Tuning a minibinder against a spider molybdopterin synthase subunit

The target was the molybdopterin synthase sulfur carrier subunit from Araneoidea, a small protein that delivers sulfur during molybdenum cofactor synthesis.

Target sequence: MQEDKVCVKLLFFAKAREVMGKHEMDVLFSPGPYDSKTLRHKVLNSCKDLMPIAESFILALNEEYTDNMTEFSLKDKDEIAVIPPLSGG

The starting design was a helical minibinder of 67 residues: NRLRRIAEIIKEIGRLIRLTTRSLKIVGDMVERGDSRRAIEFIYGVSQALINDLIEAIEELIRVINQ

Predicted starting complex, target first:
Amino acid sequence: MQEDKVCVKLLFFAKAREVMGKHEMDVLFSPGPYDSKTLRHKVLNSCKDLMPIAESFILALNEEYTDNMTEFSLKDKDEIAVIPPLSGG
Amino acid sequence: NRLRRIAEIIKEIGRLIRLTTRSLKIVGDMVERGDSRRAIEFIYGVSQALINDLIEAIEELIRVINQ
Repeated sequence: MQEDKVCVKLLFFAKAREVMGKHEMDVLFSPGPYDSKTLRHKVLNSCKDLMPIAESFILALNEEYTDNMTEFSLKDKDEIAVIPPLSGG
Repeated sequence: NRLRRIAEIIKEIGRLIRLTTRSLKIVGDMVERGDSRRAIEFIYGVSQALINDLIEAIEELIRVINQ
């Protein structure tokens, strides 16, 4: 049912932009709850082209990094940044 | 259409500045806790990736303005 989904914008940086071939895309996700790990799995399921970097990228929700968030929900028009670190670091 | 492209690049630059600033705050918090190894890994990985994207976005803006 669509009433359980929110429309969020994925933003792709660095290698993620290269493998996706685009800067952003809109997706429909359940509102949650999530942690950093479950949100990563959700993004990967929607964006199969990210698989080569699946183990390395981190996520920010509305420009706040999710690693220090214990549990969160998504709202309509939220932005999720996909940020892979440089390799070799 | 050119003005729309310029606006899009400026919007991306703004996001990159904010994401970079917040990543550096995380590094600072790690240093305060004595977690210097993780701080170094974070700055050379995540922060540097964002800085590289920011430089590229600024270069693209200059190219579009000069067309």

The site on the target combined nonpolar strand residues, including Phe13, Ile58 and Ile83, with a loop carrying Glu63 and Tyr65 and a tail carrying Pro85 and Leu86. The binder's first helix lay along Phe13, Glu63 and Tyr65, while its second reached from Ile58 and the tail to Arg17. All structures here were generated by a model, and all effects on binding were predicted from them rather than measured. Each candidate was made from the best design so far, called the working design.

Candidate 1. The mutation p.Ala49Gln probably left the binder holding the target far less tightly. Ala49, in the binder's second helix, had rested its methyl group against the target's Leu86. With glutamine there, the model could not place the binder reliably, so the new contacts were unknown. A longer, polar side chain may have been hard to accommodate so close to the target's tail.

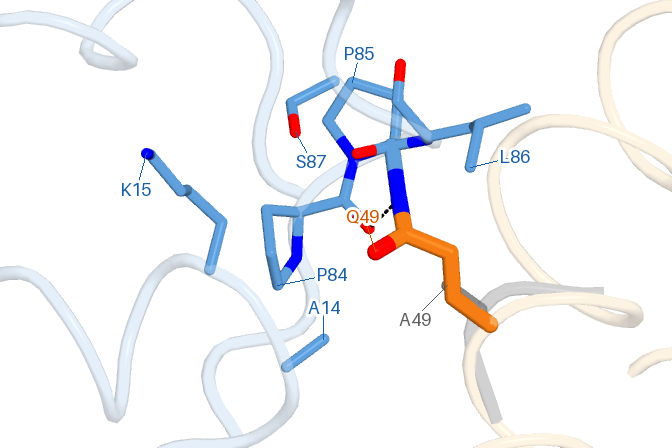
The binder's p.Ala49Gln near the target's Pro85 and Leu86, with the old side chain in gray, the new one in orange and target residues in blue. The close-ups each come from a single predicted structure, whose polar contacts are dashed; the description keeps to bonds found in a majority of the models.

Candidate 2. The p.Arg22Phe variant was expected to bind much more weakly than the working design. In the first helix, Arg22 had lain against the target's Glu63 and Tyr65 and donated a hydrogen bond to the Glu63 backbone. The variant gave no trustworthy complex. A phenyl ring cannot donate that bond and has no charge to complement an acidic loop, which may have contributed.

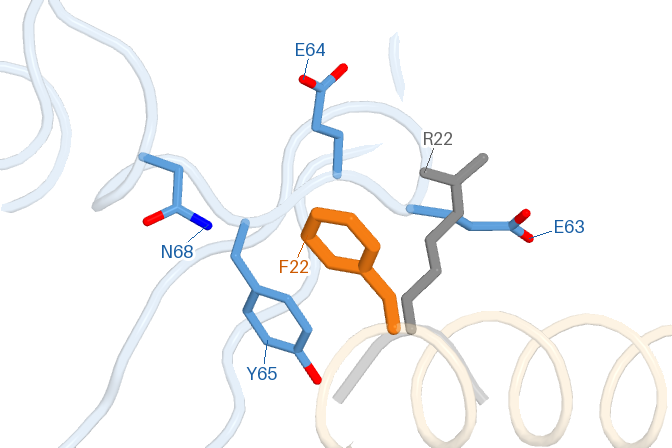
The binder's p.Arg22Phe beside the target's Glu63, Glu64 and Tyr65.

Candidate 3. The prediction marked p.Asp53His as sharply lowering affinity. Asp53, in the second helix, had touched the target's Ala14, hydrogen-bonded to its backbone and formed a salt bridge with Arg17. Histidine kept the Ala14 interactions and reached Phe13, but the salt bridge disappeared. The binder's Glu56 also lost its bridge to Arg17, which paired with the binder's Glu12 instead. The original charge pairing seemed to be worth more than the added aromatic contact.

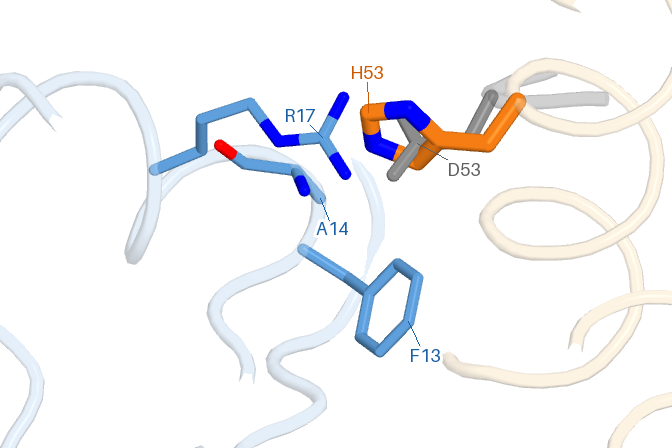
The binder's p.Asp53His with the target's Phe13, Ala14 and Arg17.

Candidate 4. The binder with p.Asp53Trp was predicted to bind far less avidly than the working design. Tryptophan replaced the small carboxylate facing the target's Ala14 and Arg17 with a bulky, neutral ring system, and the binder's position became uncertain. Both replacements at this position removed the negative charge, suggesting that an acid belonged here, although size could also have mattered.

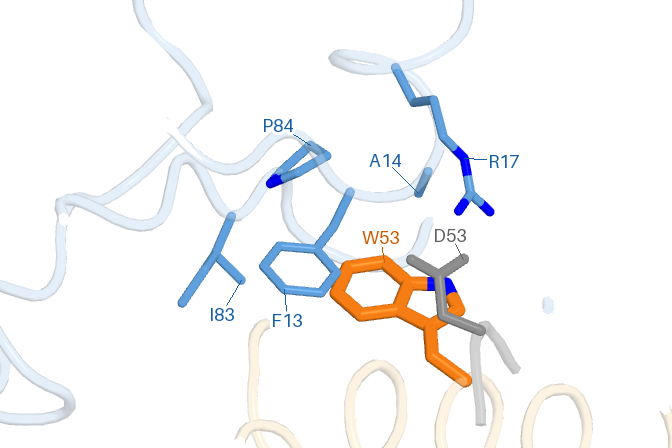
The binder's p.Asp53Trp near the target's Phe13, Ala14, Arg17 and Ile83.

Candidate 5. With p.Leu19Phe, the binder likely ranked far below the working design. Leu19, in the middle of the first helix, had nestled against the target's Phe13, Glu63 and Ile83, with a backbone hydrogen bond to Tyr65. Phenylalanine kept all of this and added Leu11, Ala60 and Ala81, while the binder's Ala49 picked up Pro85. These contacts did not explain the loss. The ring may have crowded the site, a reminder that touching more residues need not mean fitting better.

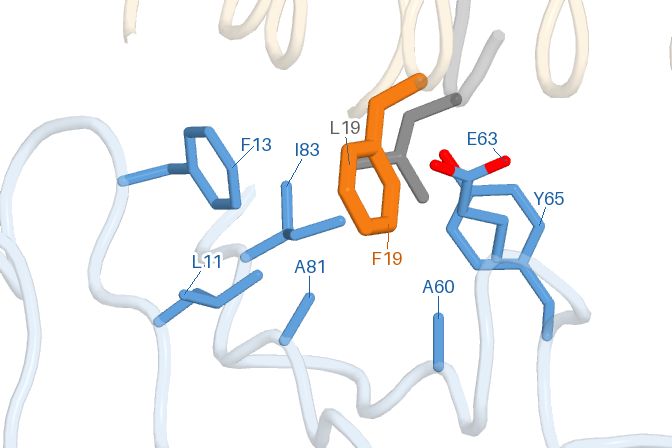
The binder's p.Leu19Phe among the target's Leu11, Phe13, Ala60, Glu63, Tyr65, Ala81 and Ile83.

Candidate 6. The computed outcome of p.Leu19Met for engagement of the target was a large loss. Methionine retained leucine's contacts with the target's Glu63 and Ile83 and the backbone bond to Tyr65, and it also leaned on Tyr65. However, it no longer touched Phe13, and the binder's Arg15 lost its salt bridge to Glu79. With both a ring and a flexible chain faring poorly, leucine's compact, branched shape appeared to matter beyond its hydrophobicity.

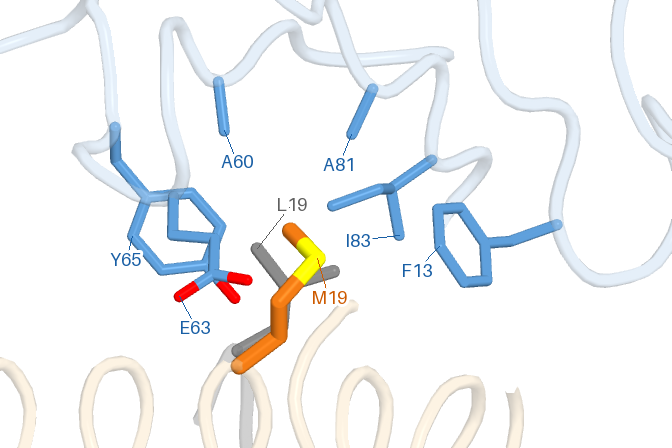
The binder's p.Leu19Met near the target's Phe13, Glu63, Tyr65 and Ile83.

Candidate 7. The mutation p.Ser23Asn probably made the binder hold the target more tightly. Serine and asparagine at this first-helix position both sat against the target's Tyr65, and the new interactions appeared elsewhere. The binder's Arg22 gained a salt bridge with Glu63, and its Phe42 gained contacts with Ser56 and Pro85. The somewhat larger amide may have adjusted how both helices settled onto the surface. This candidate became the working design.

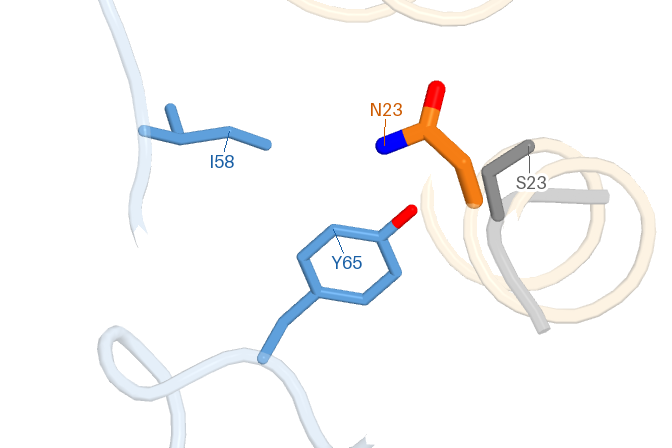
The binder's p.Ser23Asn with the target's Ile58 and Tyr65.

Candidate 8. The p.Arg22Leu variant was expected to show much weaker binding than the new working design. By now the binder's Arg22 held the target's Glu63 through both a backbone hydrogen bond and a salt bridge, while also touching Tyr65. No dependable arrangement emerged with leucine. It could in principle imitate arginine's nonpolar stem, but not the charged tip that presumably secured the loop.

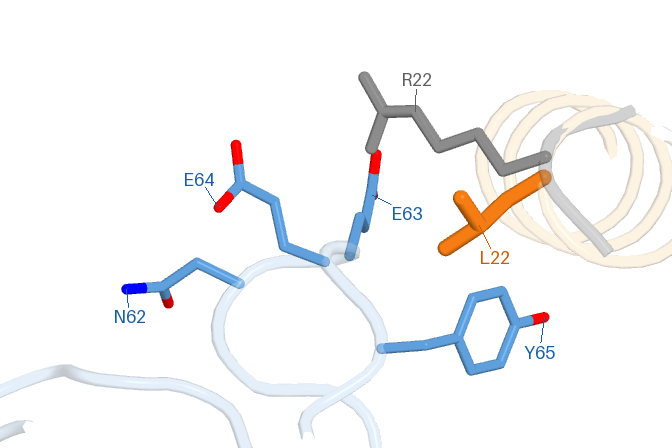
The binder's p.Arg22Leu, laid onto the earlier design's pose, beside the target's Glu63, Glu64 and Tyr65.

Candidate 9. The prediction classed p.Phe42His as affinity-enhancing. In the second helix, Phe42 had lain against the target's Ser56, Phe57 and Pro85. Histidine gave up Phe57, kept the other contacts and added a hydrogen bond to the Ser56 backbone. An imidazole offers a flat ring together with polar nitrogens, which plausibly suited a spot where proline lay near an available backbone group. The mutation joined Asn23 in the working design.

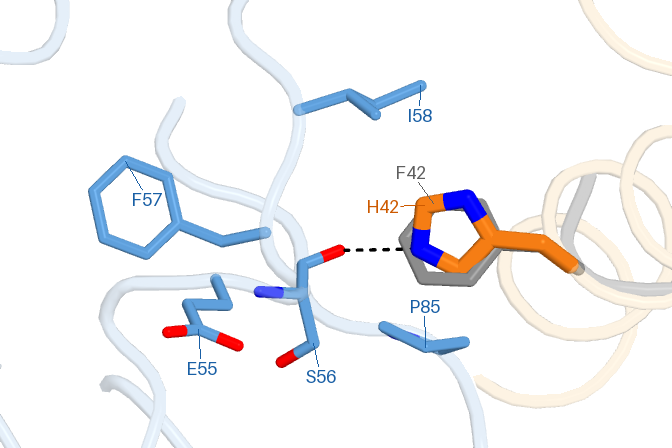
The binder's p.Phe42His near the target's Ser56, Phe57, Ile58 and Pro85.

Candidate 10. The binder with p.Asn23Ser was predicted to bind far less avidly than the working design. This reversion restored the original serine while keeping His42. Serine still touched the target's Tyr65, but the binder's His42 lost both its hydrogen bond and its contact with Ser56, and its Leu19 traded side-chain contact with Tyr65 for Ala81. Asn23 therefore seemed to help position the binder, including the histidine on the other helix.

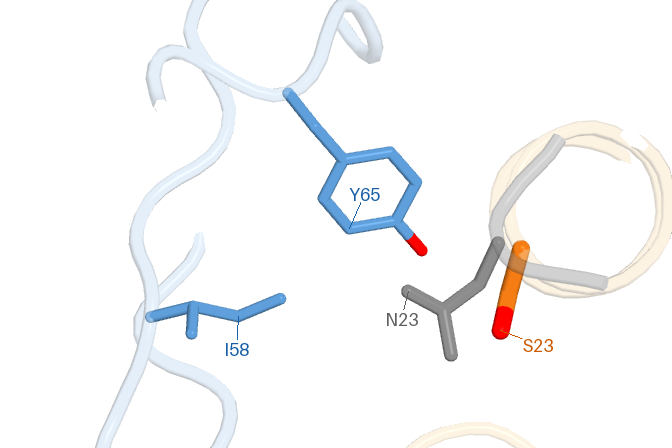
The binder's p.Asn23Ser with the target's Ile58 and Tyr65.

Candidate 11. With p.Ile43Met, the binder likely ranked about level with the working design. Ile43, in the second helix, had only grazed the target's Ile58. The longer methionine made fuller contact with it, but the binder's His42 no longer rested against Ser56. The gain and loss may have offset each other, and the working design kept isoleucine.

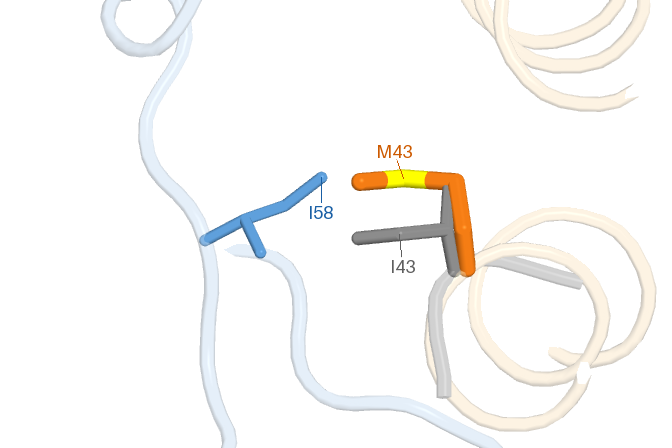
The binder's p.Ile43Met next to the target's Ile58.

Candidate 12. The modelled outcome of p.Arg22Val for target engagement was a loss. Valine stayed against the target's Tyr65 but gave up all of arginine's interactions with Glu63. The setback was milder than those with phenylalanine or leucine, though they had been tried in earlier working designs. All these replacements were nonpolar, consistent with the loop favoring a positively charged hydrogen-bond donor.

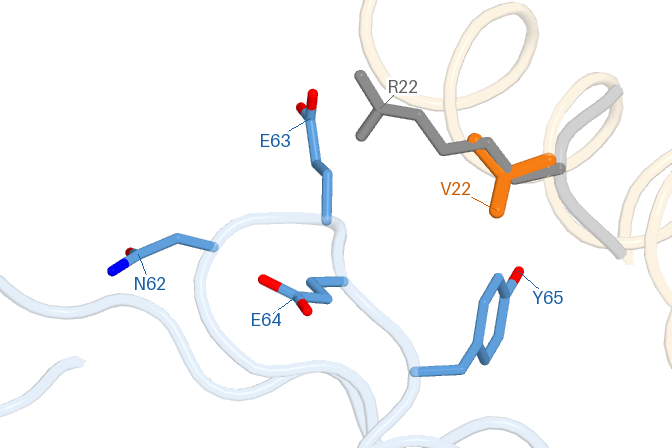
The binder's p.Arg22Val beside the target's Glu63, Glu64 and Tyr65.

Candidate 13. The mutation p.Leu16Trp probably left the binder gripping the target far less tightly. Leu16, in the first helix, had made a simple hydrophobic contact with the target's Phe13. With tryptophan, the model failed to settle on a credible complex. Pairing aromatic rings can be favorable, but the indole may have needed more room than this position offered.

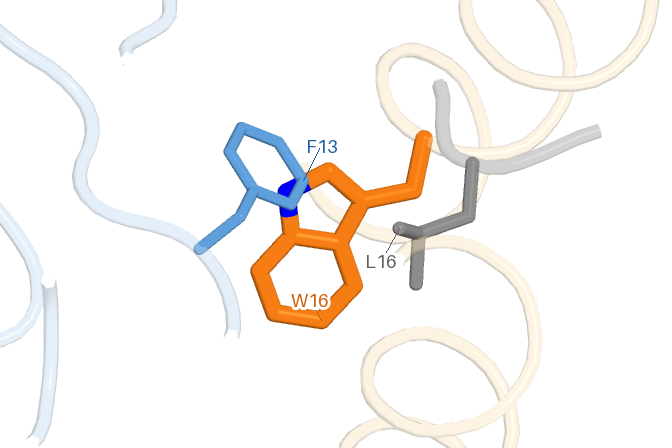
The binder's p.Leu16Trp next to the target's Phe13.

Candidate 14. The p.Arg18Phe variant was expected to bind much more weakly than the working design. Arg18, a helical turn before Arg22 in the binder, had lain against the target's Glu63 and formed a salt bridge with it. The variant could not be positioned with any certainty. Setting a nonpolar ring beside the carboxylate presumably deprived it of a charged partner without offering a substitute.

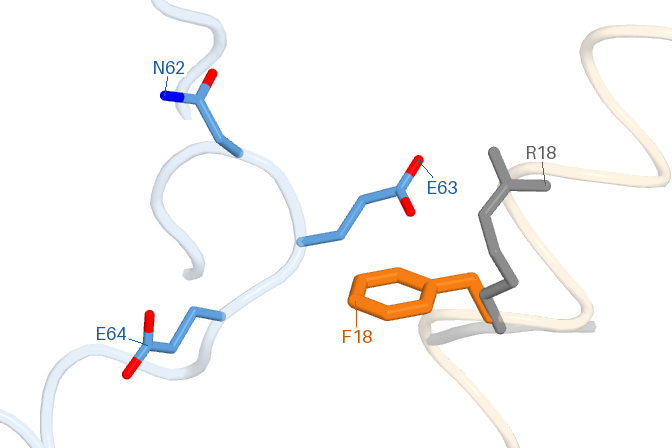
The binder's p.Arg18Phe, laid onto the earlier design's pose, near the target's Asn62, Glu63 and Glu64.

Candidate 15. The prediction marked p.Arg18Leu as strongly affinity-lowering. Leucine still touched the target's Glu63, but could not keep arginine's salt bridge. The binder's Arg22 lost its own bridge to Glu63 as well, and its His42 came away from Ser56, hydrogen bond included. Together with the phenylalanine result, this suggested that the charge at position 18 helped hold the wider interface in register.

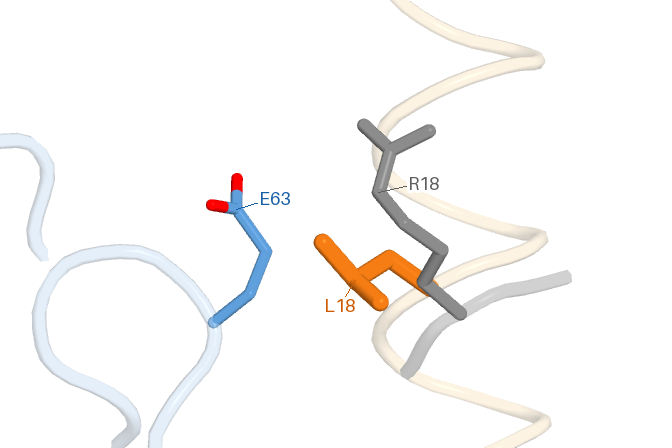
The binder's p.Arg18Leu beside the target's Glu63.

Candidate 16. The binder with p.Gly45Arg was predicted to bind far less avidly than the working design. Gly45, in the second helix, had formed a backbone-to-backbone hydrogen bond with the target's Leu86. Arginine left the placement of the binder unresolved. Glycine's lack of a side chain probably allowed the main chains to approach closely, and a long side chain could have obstructed them.

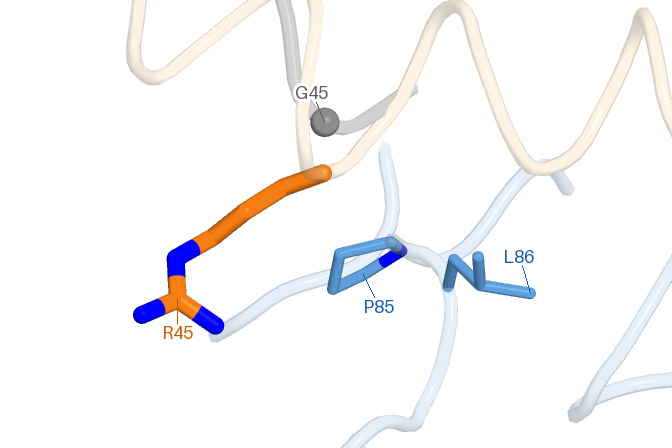
The binder's p.Gly45Arg near the target's Pro85 and Leu86.

Candidate 17. With p.Gly45Met, the binder likely ranked far below the working design. Again there was no reliable complex in which to look for glycine's bond to the target's Leu86. Since neutral methionine fared as poorly as charged arginine, bulk was the more plausible problem. Glycine is usually unfavorable within a helix, but here its small size seemed to justify the cost.

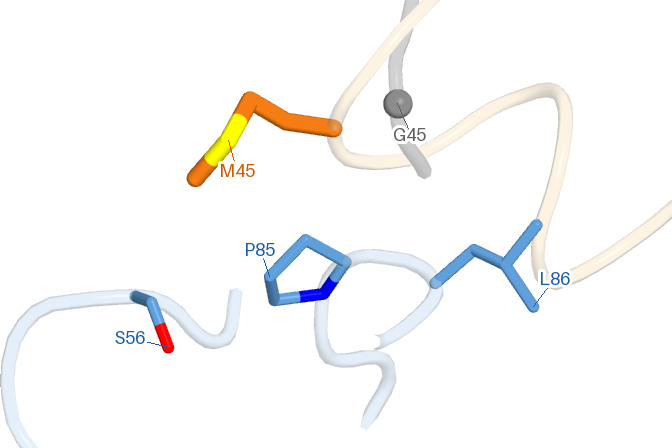
The binder's p.Gly45Met near the target's Ser56, Pro85 and Leu86.

Candidate 18. The computed effect of p.Val46Gln on target engagement was a large loss. Val46, in the second helix, had sat among the target's Ile58, Ile83 and Pro85. Glutamine kept Ile58 and Pro85, lost Ile83 and hydrogen-bonded to the Ser56 backbone. Meanwhile, the binder's His42 lost its bond to that backbone and its contacts with Ser56 and Pro85. The amide apparently displaced a useful neighbor while matching the nonpolar patch less well.

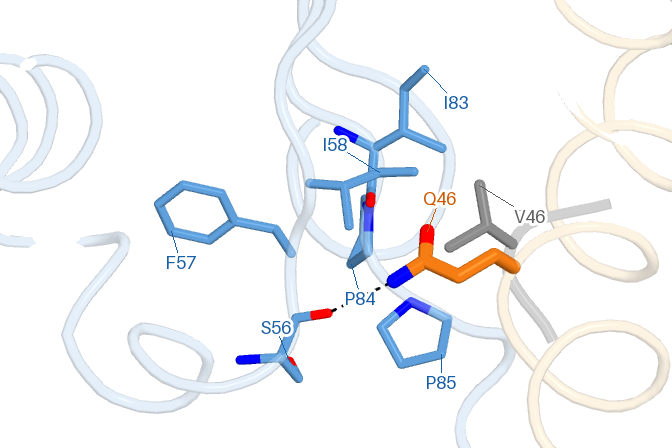
The binder's p.Val46Gln among the target's Ser56, Ile58, Ile83 and Pro85.

Candidate 19. The mutation p.Leu16Phe probably left the binder holding the target less tightly. Phenylalanine touched the target's Phe13 just as leucine had, so the contacts did not account for the decline. It was a smaller setback than tryptophan, in keeping with a position that tolerated added bulk poorly.

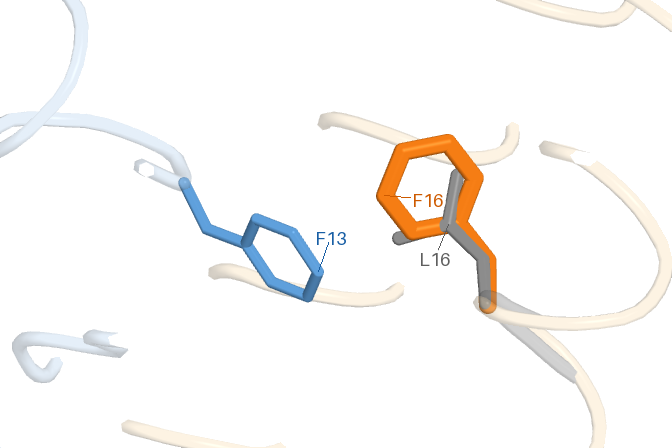
The binder's p.Leu16Phe next to the target's Phe13.

The best design overall was candidate 9, carrying p.Ser23Asn + p.Phe42His. It was predicted to bind far better than the starting design, and its interface was modelled with confidence.

Final sequence: NRLRRIAEIIKEIGRLIRLTTRNLKIVGDMVERGDSRRAIEHIYGVSQALINDLIEAIEELIRVINQ

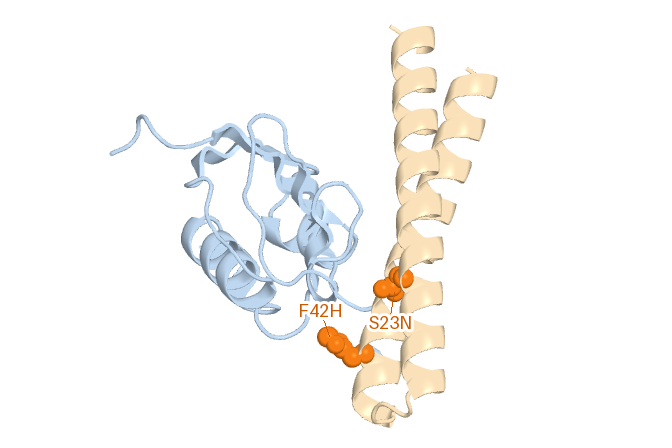
The whole final complex, with the target in pale blue, the binder in pale orange and the side chains changed by p.Ser23Asn + p.Phe42His as orange spheres.

For this target, the predictions favored a nonpolar center of modest side chains. The binder's Leu16 and Leu19 suited the target's Phe13, while its Val46 suited the patch of Ile58, Ile83 and Pro85. Along the target's tail, they favored leaving room, with glycine at binder position 45 and alanine at 49. Position 43 accepted either isoleucine or methionine.

Around that center, the predictions favored matched polar groups: binder arginines at 18 and 22 for the target's Glu63, and aspartate at 53 for Arg17 and the Ala14 backbone. Asparagine at binder position 23, against the target's Tyr65, appeared to support histidine at 42 in reaching the Ser56 backbone. The changes to avoid were aromatic rings in place of the central leucines, methionine at 19, long side chains beside the tail, glutamine at 46, and any swap that gave up those charge pairs for nonpolar contact.